Mutating a nanobody against a DUF3617 family protein

The starting design was a 113-residue nanobody (VHH) set against the strands of a DUF3617 family protein from Sphingomonadales. All structures and binding effects here were computed, and none came from measurements.

Target (possibly one domain of the protein): MTHWIALPIALLALLAVPGHTQNPQPGAMPALATVEPGQWFLKSRTSASGNRSVCVQDVRALLQVVHGTAACNRFVIANSARETTVHYTCPGSGHGRTTIKVETARLIQIESQGIVKQEPFAVEFEARRTGECKVAARAALR

Starting nanobody: DVQLQASGGGSVQAGGSLRLSCVASQNIFRRNVMGWYRQVPGSQRERVALILDGYTLYAGSVEGRFTISRDNAKNSIYLQMNNLKPEDSAVYYCRAIGSPDYWGQGTQVTVSS

Backbone model:
């Protein structure tokens, strides 16, 4: 009898199912599905020194620009066809909240605030796709 | 136009408690990292505590003694300060971190030996 301890599962048959989510993609982000990957220029609304150009292979990377490639868990707070807001947590590196508003497939607004390396941050970018990402020259060789 | 009003400072003996309050004139607290900073004359302001969506960060010197909290319905954050020490004496400022940053005017805390 492998199901003796169903008592916590009686926590409500609707939400406490162990091991599997009822939604195969909790936190799907339809606004980001319209955004083109590629090379993006992020223009800071607060300082030209914050401007940056990034290669975006997976558009979800734009949710955690300040934490970069850190391994983070994401939780969708709000979702619509043109806007998403997520919380993300990066064990050992902090956390943040990011809102992306999609104006076109190649133009988005990014607002993000949180804590990185024990310091608060708040950033706002207008991000525009500028073209294709460059391939690492060493890998391309000829 | 956003204004932050800090209050609740005062004088207390070491080991005592105080609670600081900071009220915003507009509803900005939900989106911003909010925090408390303090300054001793001749030094730079130092971070005491930060809060975003229930996530908190404390300076090591105050962890376990101070608690930051937020009430979005009242546009307020609080700093509960327990087991106060003379080195906690400073002007305490609230801050809403963003673009732009907003700072309160400060409230004096004095802890006597």
């Amino acid at each position: 009898m492998t199901h003796w301890i169903a008592l916590p599962i009686a926590l409500l048959a609707l939400l406490a199912v162990p091991g599997h989510t009822q939604n195969p993609q909790p936190g799907a982000m339809p606004a980001l599905a319209t955004v083109e990957p590629g090379q993006w220029f992020l223009k800071s609304r607060t300082s030209a020194s914050g401007n940056r150009s990034v290669c975006v292979q997976d558009v979800r990377a734009l949710l955690q620009v300040v934490h970069g490639t850190a391994a983070c868990n994401r939780f969708v707070i709000a979702n619509s066809a043109r806007e998403t807001t997520v919380h993300y947590t990066c064990p050992g590196s902090g956390h943040g909240r990011t809102t992306i508003k999609v104006e076109t497939a190649r133009l988005i607004q990014i607002e993000s605030q949180g804590i990185v390396k024990q310091e608060p941050f708040a950033v706002e970018f207008e991000a525009r796709r500028t073209g294709e990402c460059k391939v690492a020259a060493r890998a391309a060789l000829r | 136009d956003v204004q932050l009003q800090a209050s609740g400072g005062g004088s207390v003996q070491a080991g005592g408690s105080l609670r600081l309050s900071c009220v915003a004139s507009q509803n900005i607290f939900r989106r911003n990292v909010m925090g408390w900073y303090r300054q001793v004359p001749g030094s730079q302001r130092e971070r005491v505590a930060l809060i975003l969506d229930g996530y908190t960060l404390y300076a090591g010197s105050v962890e376990g003694r101070f608690t930051i909290s937020r009430d979005n319905a009242k546009n307020s954050i609080y700093l509960q300060m327990n087991n106060l020490k003379p080195e906690d004496s400073a002007v305490y400022y609230c801050r809403a971190i963003g673009s732009p940053d907003y700072w309160g005017q400060g409230t004096q805390v004095t802890v006597s030996s």

Numbering runs sequentially along each chain, with no antibody scheme. Target residues are labelled as such, and all others are the nanobody's.

In CDR1, Arg30 and Arg31 made backbone hydrogen bonds to target Arg97. Arg31 also made one to target Gln113 and formed a salt bridge with target Glu111, while Val33 lay against target Gln113 and Gly114. In CDR2, Leu52, Asp53 and Tyr55 covered the polar patch around target His87, His95 and Arg97, and Leu50 and Leu57 flanked target Ile115. Framework Arg47 bonded to the backbone of target Gln118. From CDR3, Ile97 met target Pro120 and Ser99 met target Thr46.

Step 1. Leu50 to Met and Gly98 to Asp were predicted to make the nanobody stick less tightly, so the starting sequence remained the working design. Leu50 had rested on target Ile115 and Pro120, and Gly98 in CDR3 had only grazed target Ala122. The variant could not be placed reliably. A floppier side chain on that nonpolar patch or the added charge could have been responsible.

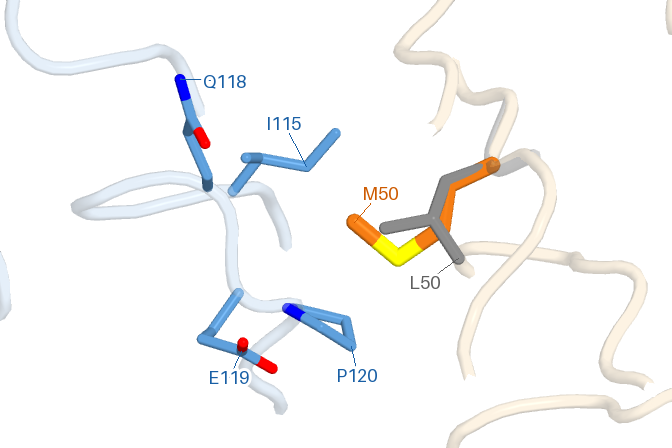
Leu50 to Met, overlaid on the earlier pose near target Ile115 and Pro120, with the old side chain gray, the new one orange and target residues blue. Dashes in these pictures mark polar contacts in a single prediction; the text follows the consensus of the predictions, so the two can differ.

Step 2. For Asp53 to Glu, predicted affinity was far lower than the working design's, and the mutation was dropped. Asp53 had hydrogen-bonded to target His87 and formed a salt bridge with target Arg97, lying against both. No dependable pose emerged with Glu. Since the charge was unchanged, the likely problem was reach: an extra methylene moves the carboxylate and gives it more freedom.

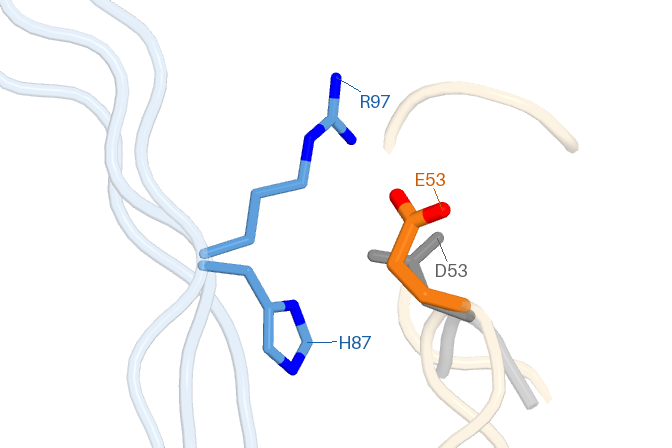
Asp53 to Glu beside target His87 and Arg97.

Step 3. Next came Arg31 to Tyr with Asp53 to Gly, and the predicted call was a large reduction in binding. The pair removed the charges that had paired with target Glu111 and Arg97, and the binding geometry became uncertain. Losing those salt bridges was a plausible cause, though the cost could not be divided between them. Neither mutation was kept.

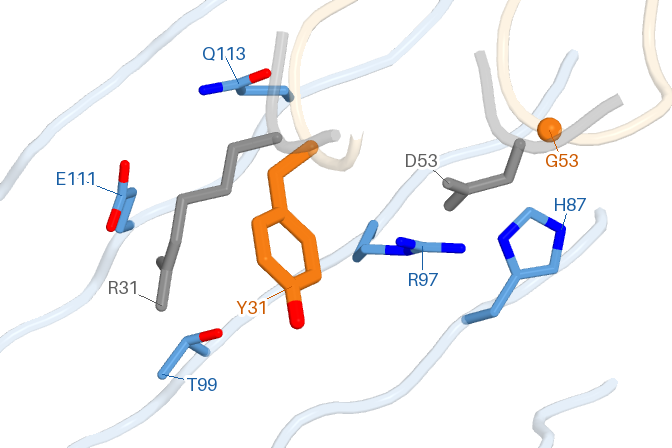
Arg31 to Tyr and Asp53 to Gly near target His87, Arg97, Glu111 and Gln113.

Step 4. With Leu52 to His in place, the nanobody was predicted to outbind the working design by a wide margin, and it took over that role. Leu had leaned on target Arg97 and Gln113. His kept the Gln113 contact, lay against target His95 and hydrogen-bonded to it. A ring that can both pack and hydrogen-bond probably suited these polar surroundings better than a hydrocarbon.

Nearby, Tyr55 gained a hydrogen bond to target His87, and Val33 traded target Gln113 for Pro120. The backbone bonds from Arg30 to target Arg97 and from Arg31 to target Gln113 disappeared, so they were apparently dispensable.

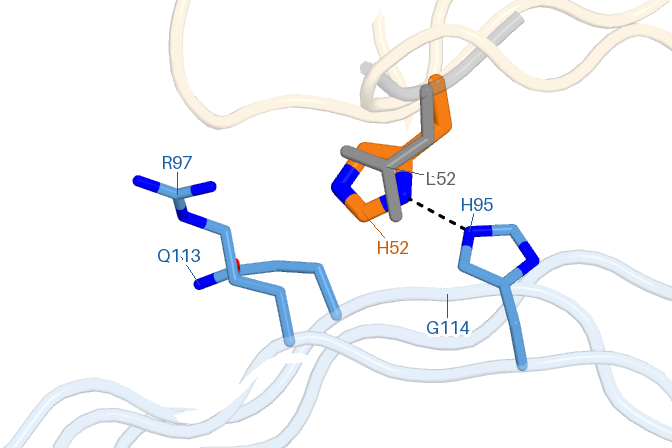
Leu52 to His among target His95, Arg97 and Gln113.

Step 5. The variant carrying His52 to Leu and Gly98 to Tyr looked like a far worse binder in the prediction and was discarded. Leu touched only target Gln113, giving up the bond to target His95, and Tyr55 lost its bond to target His87. Tyr98 found no lasting partner. Undoing step 4 probably explained much of the drop.

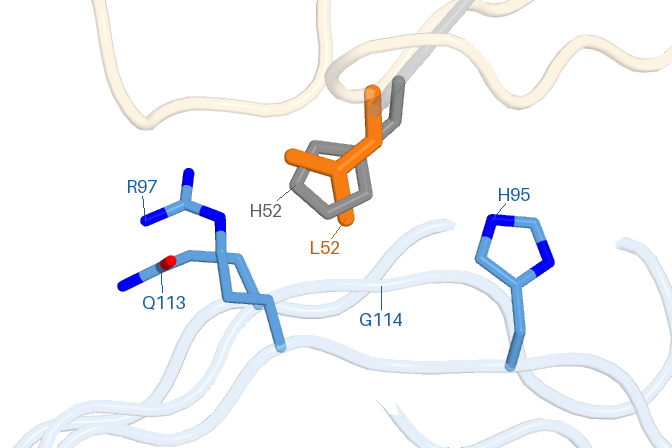
His52 to Leu near target His95 and Gln113.

Step 6. Following Asp53 to Arg and Arg95 to Pro, the complex was predicted to be much less stable, and both were rejected. There was no trustworthy pose to inspect. Arg53 would have put a positive charge beside target Arg97, where a salt bridge had been. Arg95 had only brushed target Pro120, but a proline at the base of CDR3 could have distorted the nanobody's own backbone.

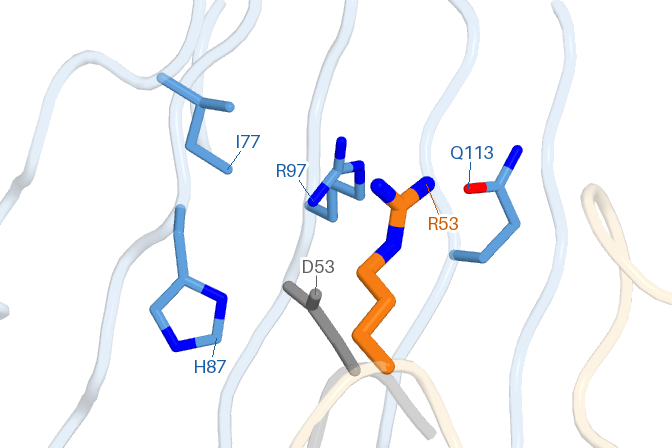
Asp53 to Arg, overlaid on the earlier pose near target His87 and Arg97.

Step 7. Put simply, His52 to Ser plus Asp53 to Glu made the modelled binding far weaker, and the working design stood. The variant did not settle convincingly on the target. Ser was presumably too short to replace the ring against target His95 and Gln113, but Glu53 had been damaging alone, so this said little about Ser.

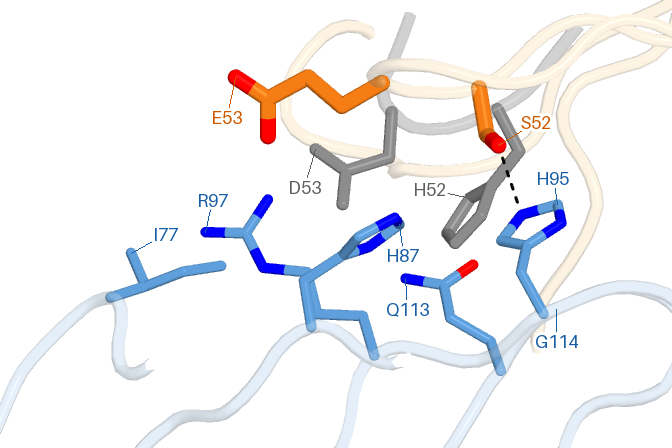
His52 to Ser and Asp53 to Glu near target His87, His95, Arg97 and Gln113.

Step 8. For Tyr55 to Asp with Gly98 to Pro, computed affinity was far lower, so neither went forward. Tyr55 had spread across target His87, Thr89 and His95, a surface that a small carboxylate would struggle to cover. Pro98 might also have forced CDR3 out of shape. With the pose unresolved, both explanations stayed open.

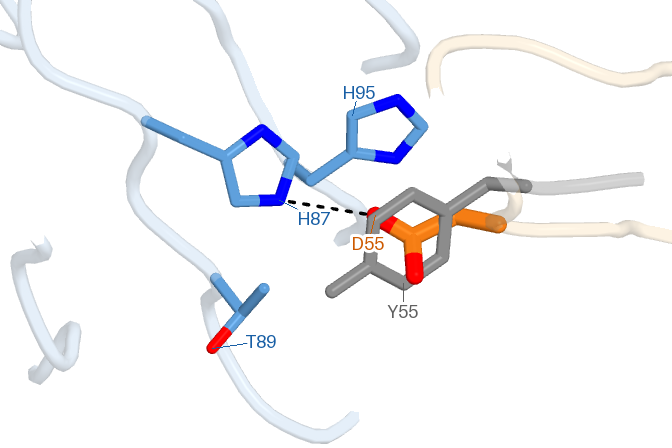
Tyr55 to Asp beside target His87, Thr89 and His95.

Step 9. His52 to Leu was then combined with Ile97 to Val, and the pair was predicted to reduce binding sharply. Leu lay against target His87, His95 and Gly96 but could not hydrogen-bond, while Val97 still met target Pro120. Tyr55 lost its bond to target His87 and its contact with target Thr89. Asn32 gained a backbone bond to target Gln113, and Val33 shifted back to that residue. The missing histidine was the likelier culprit, and the variant was set aside.

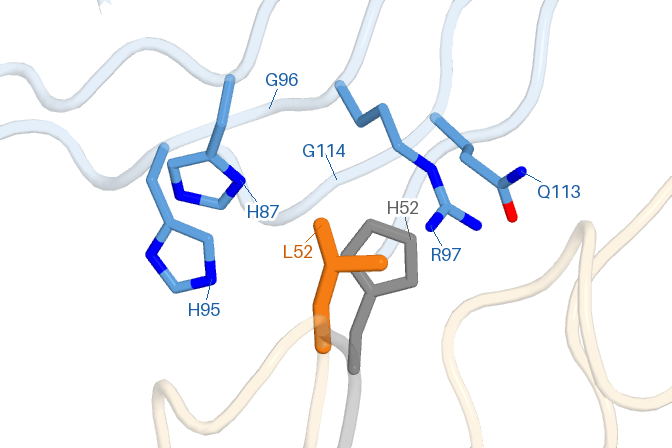
His52 to Leu near target His87, His95 and Gly96.

Step 10. With Arg31 to Thr and His52 to Gly, the nanobody was expected to fall far short of the working design, which stayed. Thr could not replace the salt bridge to target Glu111, and Gly had no side chain to offer target His95 or Gln113. Either loss might explain why no clear binding mode was found.

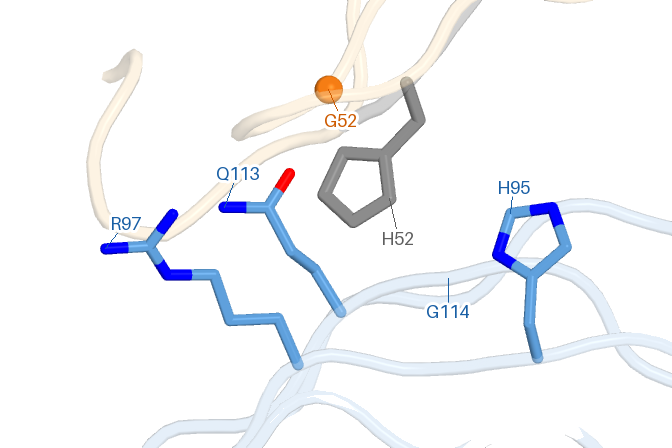
His52 to Gly near target His95 and Gln113.

Step 11. The Leu57 to Val and Ile97 to Val variant looked like a better binder in the model and became the working design. Val57 still sat on target Ile115 and Gln118, and Val97 on target Pro120, while Tyr55 slipped off target Thr89. The contacts did not explain the gain. Smaller nonpolar side chains may have seated more easily, but neither could be credited alone.

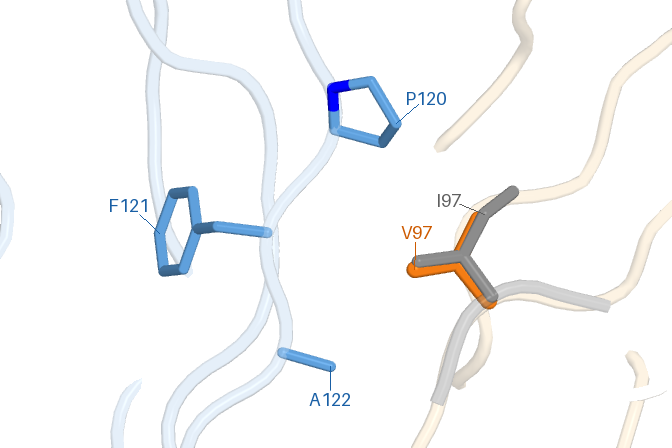
Ile97 to Val near target Pro120, Phe121 and Ala122.

Step 12. Following Leu50 to Met, this time by itself, the computed complex was much less stable, and Leu was retained. Leu had bridged target Ile115 and Pro120, whereas Met reached only Pro120. Both side chains are hydrophobic, so the branched shape of Leu seemed to matter, which also fitted step 1.

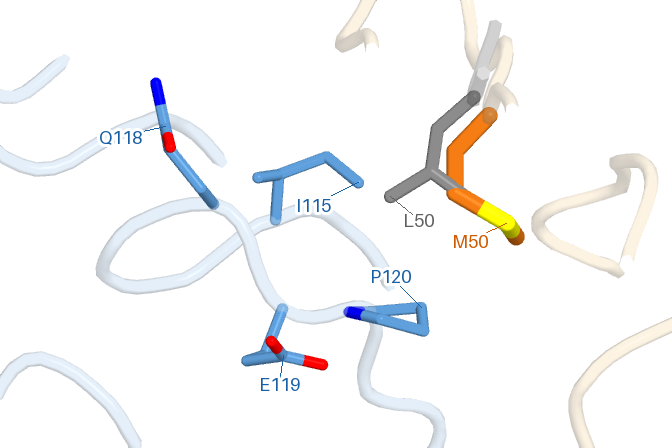
Leu50 to Met beside target Ile115 and Pro120.

Step 13. Arg95 to Val was predicted to loosen the nanobody's grip and was not kept. Arg had made only glancing contact with target Pro120, Val made no persistent contact, and Tyr55 regained target Thr89. Such small changes hardly accounted for the result. Arg95 may have helped through its charge or by supporting CDR3.

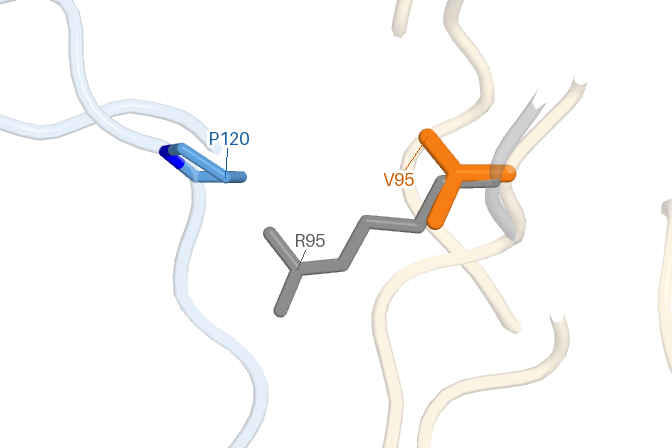
Arg95 to Val near target Pro120.

Step 14. For Tyr55 to His with Ser99 to Arg, predicted affinity was higher, and both entered the working design. Tyr55 had by then been resting on just target His95. His55 lay against both target His87 and His95 and hydrogen-bonded to His87, while Arg99 touched target Thr46 as Ser had. The compact polar ring offered the more visible explanation, but a contribution from Arg99 could not be excluded.

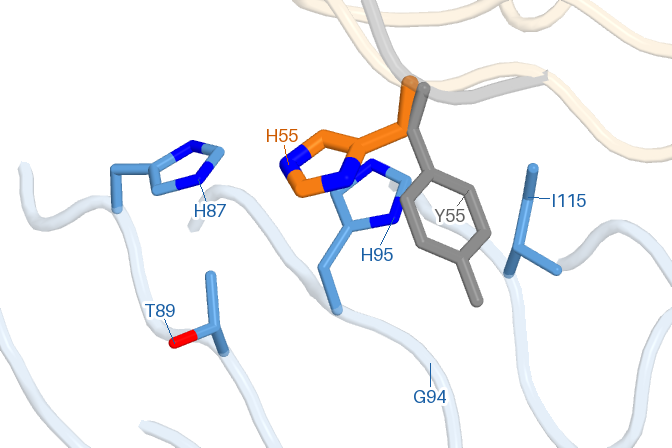
Tyr55 to His beside target His87 and His95.

Step 15. Then came His55 to Thr and Val57 to Glu, which reduced predicted binding and were dropped. Thr kept target His95 but lost His87, including the hydrogen bond. Glu kept target Gln118 but left Ile115, a nonpolar residue that is a poor partner for a carboxylate. A new contact between His52 and target Gly114 apparently did not compensate.

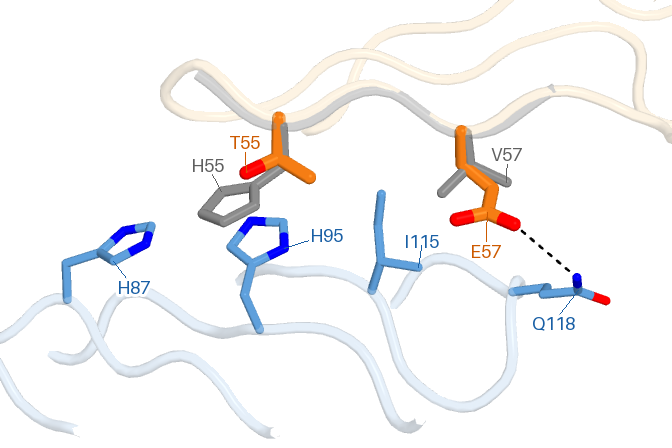
His55 to Thr and Val57 to Glu near target His87, His95, Ile115 and Gln118, with the old binder overlaid on the new pose.

Step 16. With His52 to Leu and Arg99 to His, the modelled nanobody underperformed the working design, which was left unchanged. Leu lay along target His95, Gly96 and Arg97 without a hydrogen bond. His99 kept target Thr46 and added packing and a bond to the backbone of target Ala122, and Arg31 picked up contacts with target Arg97. Those additions seemingly could not make up for losing His52.

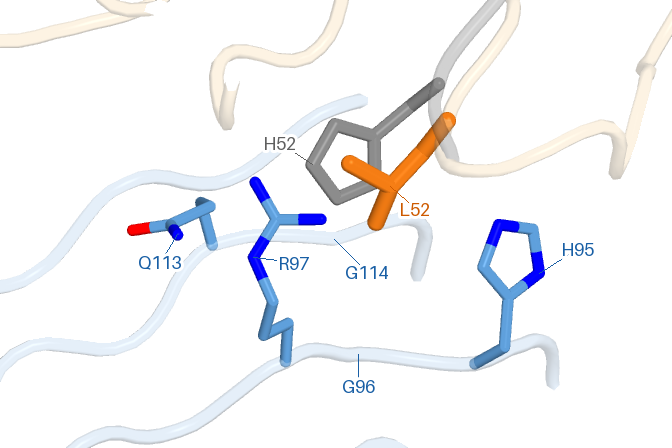
His52 to Leu near target His95, Gly96 and Arg97.

The best design overall came from step 14 and carried Leu52 to His, Tyr55 to His, Leu57 to Val, Ile97 to Val and Ser99 to Arg. It was predicted to bind far better than the start, with a confidently modelled interface.

Final nanobody: DVQLQASGGGSVQAGGSLRLSCVASQNIFRRNVMGWYRQVPGSQRERVALIHDGHTVYAGSVEGRFTISRDNAKNSIYLQMNNLKPEDSAVYYCRAVGRPDYWGQGTQVTVSS

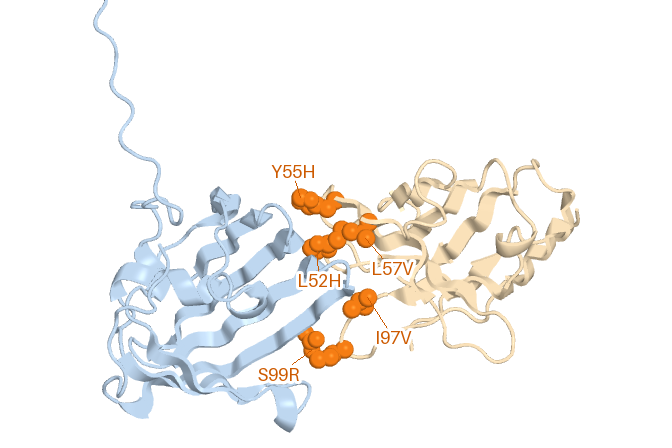
The whole final complex, with the target pale blue, the nanobody pale orange and side chains that differ from the start as orange spheres.

For this target, the predictions favored short or ring-shaped polar side chains in CDR2: His52 bonding to target His95, Asp53 engaging target His87 and Arg97, and His55 spanning both target histidines. The evidence was cleanest at 52 and 53, where single mutations were tested. On the nonpolar patch around target Ile115 and Pro120, they favored branched hydrophobic residues, namely Leu50, Val57 and Val97, accompanied by the unchanged Val33. Arg31 paired with target Glu111, the untested Arg47 engaged target Gln118 and Glu119, and Arg99 rested on target Thr46.

The predictions argued most directly against Glu at 53, Leu at 52, Met at 50 and Val at 95. Replacing Arg31 or Gly98, putting a small side chain at 55, or putting an acid at 57 also fared poorly, though only alongside other mutations.